# Design review: a nanobody against a folate-pathway pyrophosphokinase

## The starting design and how it sat

The starting design was a 122-residue nanobody directed at 2-amino-4-hydroxy-6-hydroxymethyldihydropteridine pyrophosphokinase. All structures and binding effects here were computed, and none were measured.

Target sequence: MKTVYLGLGSNIGERIAYIEEAVKCIKEIRNTEFETASRLYETEPWGVTSENNYLNCVVKIRTSLKAEELMTEVKQLEKKLGRTENIRWSDREIDIDILFYGDEIVRNETVIIPHSFIEKRKFVLVPLSEIAGDFIHPELNKSIRDLLNETDDKLKVEPYKTVKI

Starting nanobody: QVQLVETGGGLVQAGGSLRLSCAASGNVSGIEELGWYRQAPGKQRELVAAITSDGSTKYADSVQGRFTISRDNAKNAVYLQMNSLTPEDTAVYFCNAISARRRPGMGYEIYWGQGTQVTVSS

Predicted starting complex, target first:
């Protein structure tokens, strides 16, 4: 089985409820075991395209699904859990992204793993460092903790309440 | 809503050079990475080189020291200078763009060109 980190995000509606339901559905993905989740973190919207703050967390799972199969499952969950088409592309009921799939580097027509620009996004690095600080980014050969310390991203990322998933 | 157009492919003798160009058009303001991938017959498409908007580069081990990627941010163009070509470099070369959405979320879009053939004769 492969250790996988998933990023979850929501910025519209009942954001906590969307994330909680996503975690529940992730636990039910075939050939997949849930291990842990980070706390929820909140960030203010960047620019003027959204008035809603984002909630983000990171989930650790193990799976025997191949990377492409897991991507298919995750994108089907996004569609199932989200409302029908939202014309405001800056707003999402739920986003679920594969951050890492073991130490594999996959860049093909359908999948880019590790997820692009993790090292430039504090809203990813903060929750990821909570549960995977010593994990080594396979392309950058630096720990997640080091990437967080080195990033130029100045966006404030704060724990959101003490609710655990 | 990003279009990518490649130019510069063709036939070249081993040891020769080619320069590929790719221009991005459409909604280009969010492009964070431009790059080149290649696909030989019967193989998966693989990264050749990528360059971020701040100028950071990545290269496949097989091309390190022979290929140079560069970009012109004002023109939203990316270039691949390919030197010391070998028959193993024969492939269709695809321009690639990764566009970050203009929000602090995790979403991105991946765009591909139609590809340009590079053939290296022995």

Residues are numbered sequentially along each chain, without an antibody numbering scheme.

CDR3 made most of the contacts. Its P104 lay against target P45, W46 and Y54, and its M106 against target G7, F123 and V124, while binder I98, Y108 and I110 covered target I112, H115 and F117. In CDR1, E32 touched target F117 and E33 paired with target R107. The framework met target R107 and E109, and K58 in CDR2 paired with target E139.

Each variant changed the running best, initially this design, and was compared with it.

## The base of CDR3

The first variant was I98L, where the isoleucine rested against target I112 and F117. The modelled interface was plausibly more stable, and this became the running best. Leucine kept both contacts, the backbone of binder G107 gained a hydrogen bond to target D97, and binder R103 left target S90. Moving the side-chain branch outward may have let the loop settle differently while preserving a nonpolar contact.

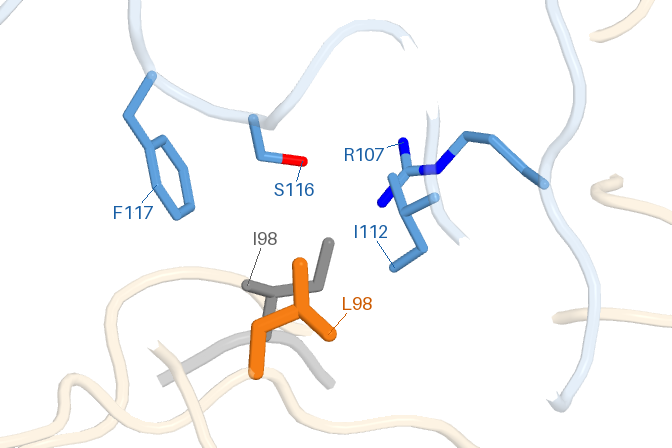
Close-up of I98L near target R107, I112, S116 and F117, with the old side chain gray, the new one orange and target residues blue. Throughout, dashed lines are the polar contacts of just the one model drawn; only those that persist from model to model count as bonds in the text.

L98S put a small polar residue in place of the leucine touching target I112 and F117. It impaired predicted binding, so leucine stayed. The serine variant could not be placed reliably on the target, perhaps because too little nonpolar surface remained to meet those two residues.

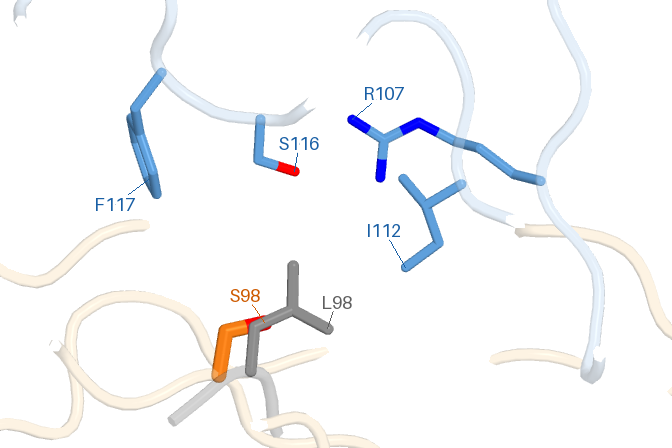
Close-up of L98S with target R107, I112, S116 and F117.

I110L changed a residue that only grazed target I112. The binder was predicted to be neither more nor less potent, and the change was set aside. Leucine sat more fully against target I112, but binder L98 lost that contact and M106 lost a backbone hydrogen bond to target H115. Gain and loss may have cancelled.

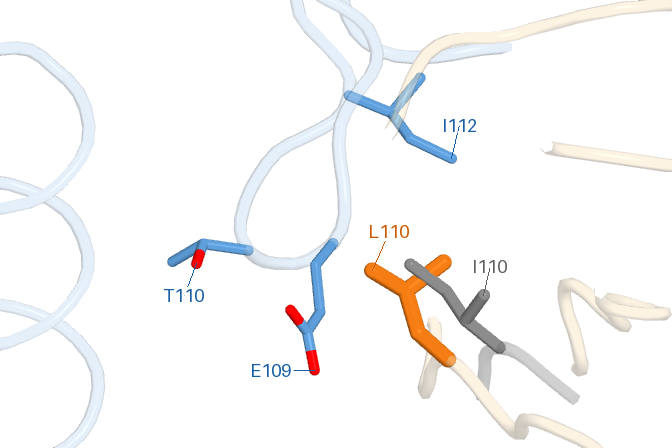
Close-up of I110L with target E109, T110 and I112.

L98E introduced a charge where leucine met target I112 and F117. The computed interface was plausibly less stable, and leucine was retained. As with serine, no dependable binding geometry emerged. Together the two results suggested that this position favored a hydrophobic side chain.

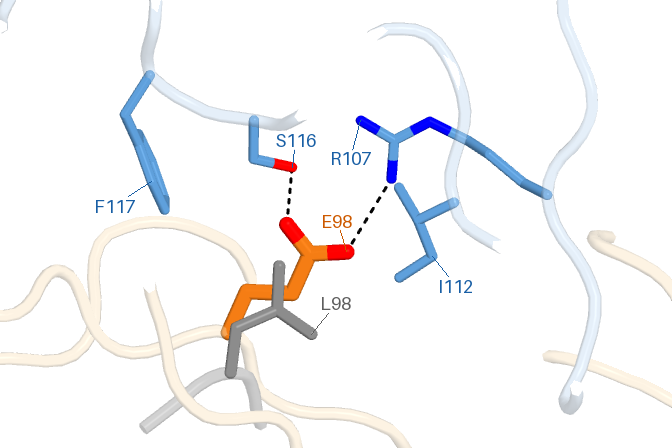
Close-up of L98E with target R107, I112, S116 and F117.

## The CDR3 tip and its flanks

R101Q and G107Y came together. Binder R101 had formed a salt bridge with target D95 while lying near the like-charged target R92, and G107 had bonded to target D97 through its backbone. The pair did not move predicted binding and was dropped. Glutamine only brushed target W89, and tyrosine made marginal contact with target R92 and D95. Relief from repulsion may have offset the lost bonds.

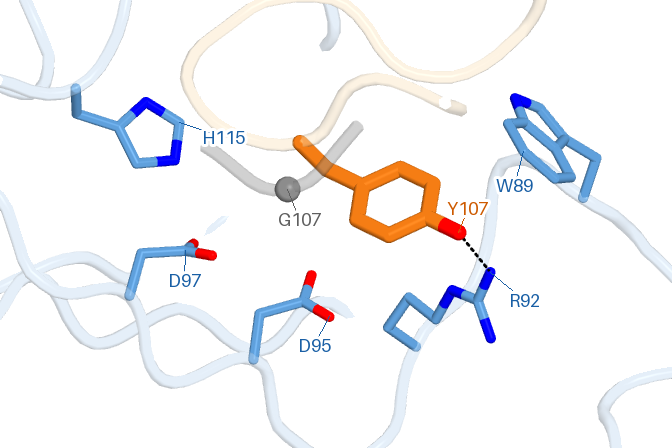
Close-up of G107Y with target W89, R92, D95, D97 and H115.

The next variant combined R102K and P104N. The arginine had touched target S90, and the proline target Y54 and F123. Predicted potency was about the same, so neither change was kept. Lysine reached target Y54 as well as S90. Asparagine kept the proline's partners, added target W46 and bonded to the backbone of target E44, while binder Y108 left target S116. The added contacts brought no evident net gain.

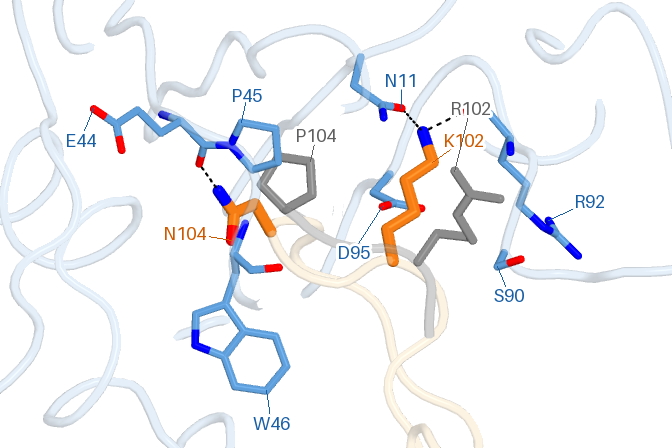
Close-up of R102K and P104N with target N11, E44, P45, W46, S90, R92 and D95.

P104G and G105S replaced the proline against target Y54 and F123 and a glycine that skimmed target Y54, D95, D97 and F123. The modelled interface was plausibly more stable, and both changes entered the running best. G104 made only light contacts, while S105 lay against target Y54 and hydrogen-bonded to target D95. The bond from binder G107 to target D97 disappeared. Glycine's flexibility may have helped position the serine hydroxyl, but neither change was tested alone.

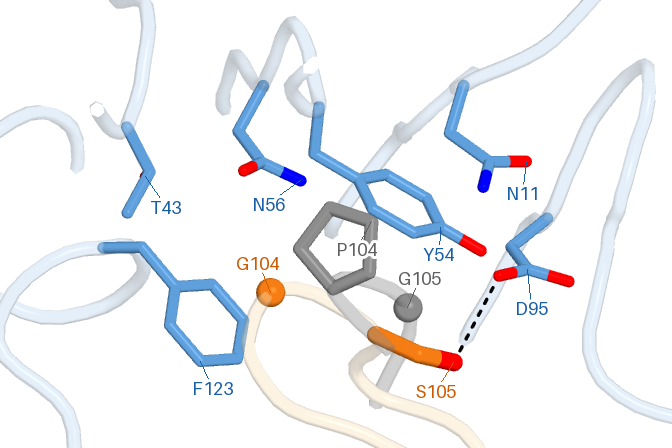
Close-up of P104G and G105S with target N11, T43, Y54, N56, D95 and F123.

E109D shortened a binder glutamate that lightly touched target W89. It left predicted binding essentially unchanged and was not adopted. Aspartate had no persistent partner, and the backbone of binder G104 gained a hydrogen bond to target N56. The glutamate had probably contributed little in this pose.

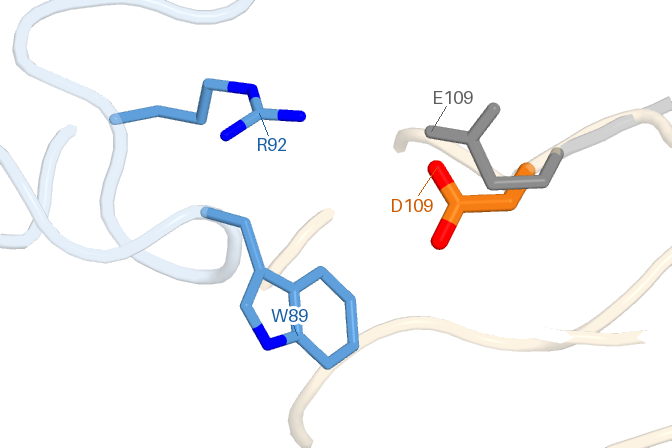
Close-up of E109D with target W89 and R92.

R102K was then paired with Y108A. Binder R102 had a salt bridge to target E51, touched target S90 and lay near the positive target R88. Binder Y108 covered target I112, H115, S116 and F117. The pair rendered the binder less potent in the prediction and was discarded. Lysine retained only target S90, and alanine scarcely reached target H115 and F117. Binder D54 also lost its salt bridge to target K120, although the G104 bond to target N56 appeared again. Lost packing was a plausible cause, but neither change was isolated.

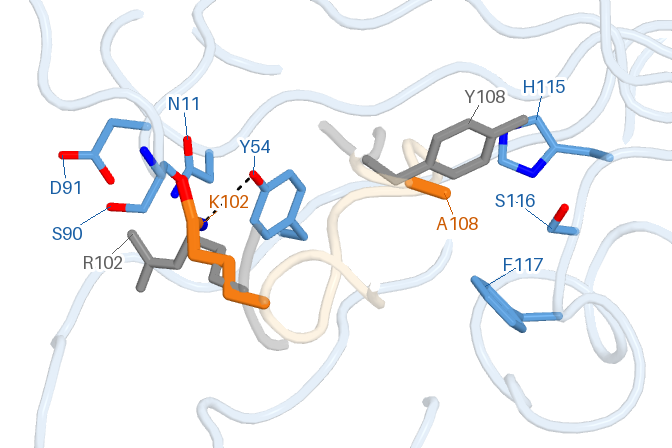
Close-up of R102K and Y108A with target N11, Y54, S90, D91, H115, S116 and F117.

Y108L offered another replacement for the tyrosine spanning target I112, H115, S116 and F117. The computed interface was plausibly as stable as before, and tyrosine stayed. Leucine held all of those partners except I112, and binder G104 bonded to target N56. A sizeable nonpolar side chain seemed sufficient here, even without a ring.

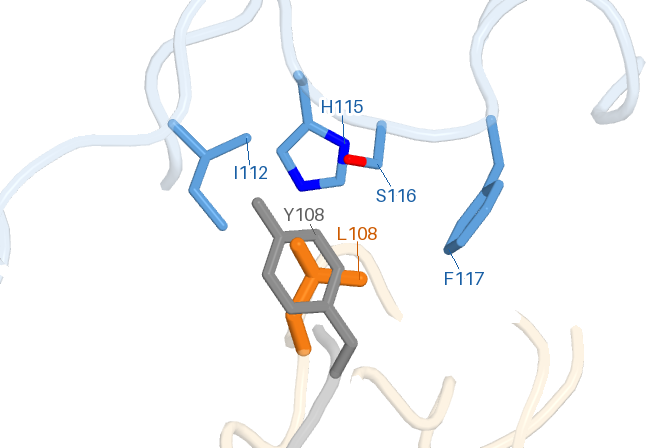
Close-up of Y108L with target I112, H115, S116 and F117.

R102Q removed the charge from the arginine near target E51, R88 and S90. Predicted binding did not shift appreciably, so arginine remained. Glutamine touched target Y54 and S90 and bonded to the S90 backbone, and the bond from binder G104 to target N56 recurred. Losing both an attraction and a repulsion may have left the balance intact.

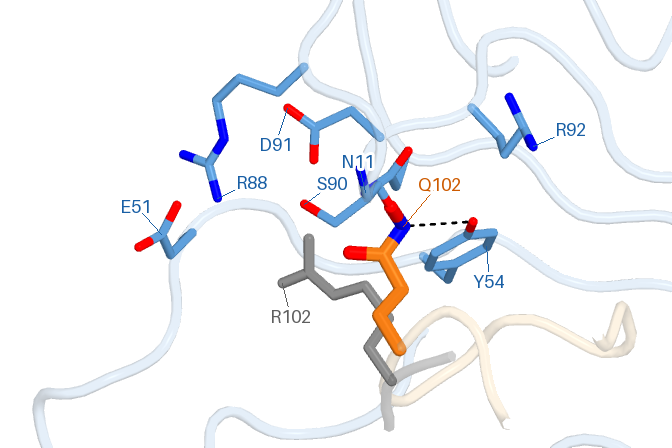
Close-up of R102Q with target N11, E51, Y54, R88, S90, D91 and R92.

## CDR1 and CDR2

D54E lengthened the CDR2 aspartate that paired with target K120. The binder's expected potency was about the same, and the change was not carried forward. Glutamate kept the salt bridge, suggesting that either acid could reach the flexible lysine. Binder E32 lost a salt bridge to target R121 and E33 left target F117, at no apparent net cost.

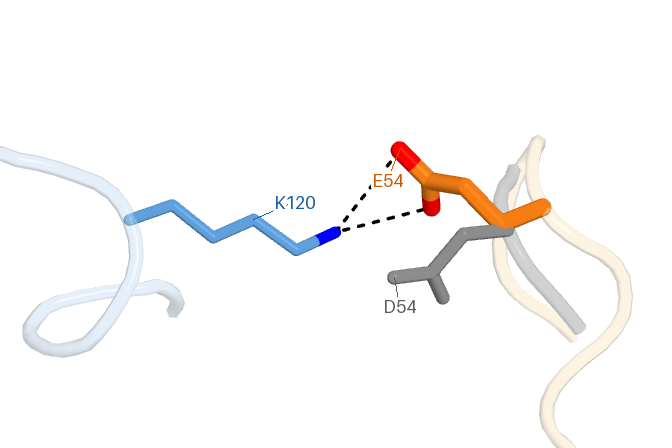
Close-up of D54E with target K120.

E33D shortened the CDR1 glutamate that paired with target R107 and touched target F117. The modelled interface was plausibly more stable, making this the running best. The nanobody shifted on the target. D33 kept the F117 contact, hydrogen-bonded to target S116 and formed a salt bridge with target R121. Binder A50 and K58 moved against target F117, and binder S56 against target K120. Binder E32 lost target F117 and R121, and D54 lost its salt bridge. The shorter acid probably favored a position that gathered CDR2 around the phenylalanine.

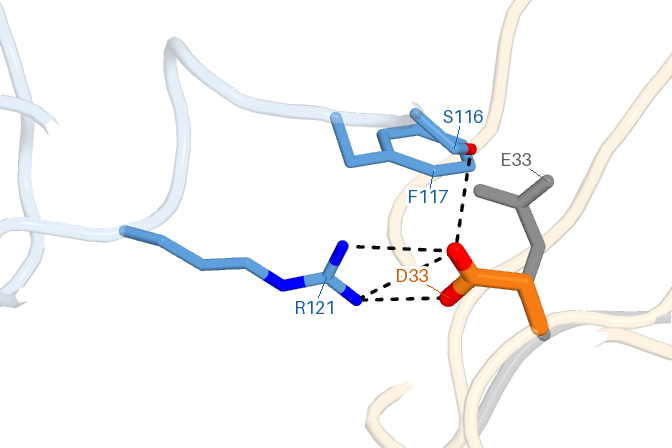
Close-up of E33D with target S116, F117 and R121, with the old binder laid onto the new pose.

## CDR3 beside target W46 and I112

R103K changed the arginine lying against target W46. It improved predicted binding and joined the running best. Lysine kept the tryptophan contact, and binder R101 gained hydrogen bonds to target N11 and Y54. The benefit may have been indirect, with the slimmer side chain letting the loop adjust.

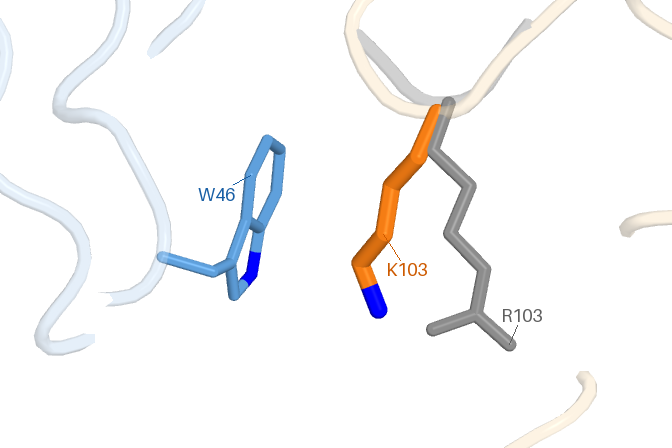
Close-up of R103K with target W46.

I110H replaced the isoleucine that now contacted target V111 and I112. It rendered the binder far less potent in the prediction, and isoleucine was retained. Histidine kept only target I112. Binder M106 gained target L8, but binder D33, S56 and R101 lost their contacts with target S116, K120 and N11, respectively. Since leucine had been tolerated in the earlier pose, a polar ring probably suited this hydrophobic spot poorly and disturbed the wider fit.

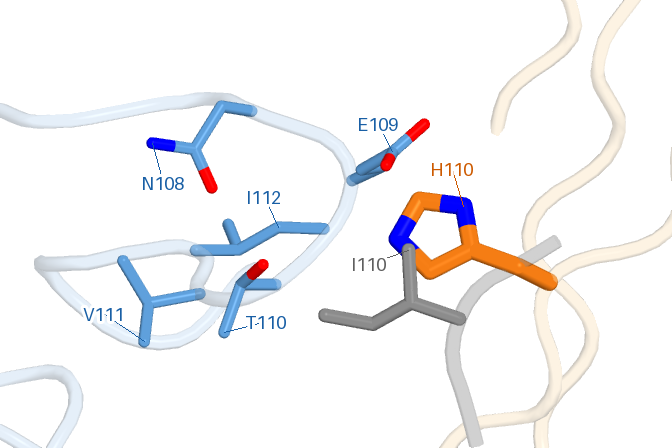
Close-up of I110H with target N108, E109, T110, V111 and I112.

## What this target wants from a binder

The best design carried E33D, I98L, R103K, P104G and G105S. Its predicted binding was far better than that of the start, and its interface was modelled with confidence.

Final nanobody: QVQLVETGGGLVQAGGSLRLSCAASGNVSGIEDLGWYRQAPGKQRELVAAITSDGSTKYADSVQGRFTISRDNAKNAVYLQMNSLTPEDTAVYFCNALSARRKGSMGYEIYWGQGTQVTVSS

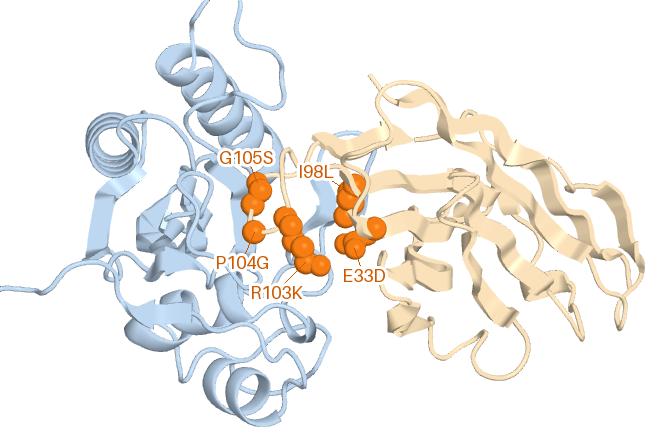
The whole final complex, with the target pale blue, the binder pale orange and the side chains that differ from the start as orange spheres.

The predictions favored a short acid at binder position 33, engaging target S116 and R121, with binder A50, T52 and K58 around target F117. At the CDR3 tip they favored lysine at 103 against target W46, and the G104–S105 pair bonding to target N56 and D95. Binder R101 also held target D95, though its replacement had been tolerated in an earlier double change. Binder M106 lay against target G7, F123 and V124 but was never varied.

The predictions also favored aliphatic residues at 110, facing target V111 and I112, and at 98, although L98 was no longer among the final contacts. Tyrosine or leucine served at 108, beside target H115. Positions 54, 102 and 109 accepted the modest single changes tried without benefit. The changes to avoid, by these predictions, were serine or glutamate at 98, the combination of R102K and Y108A, and above all histidine at 110.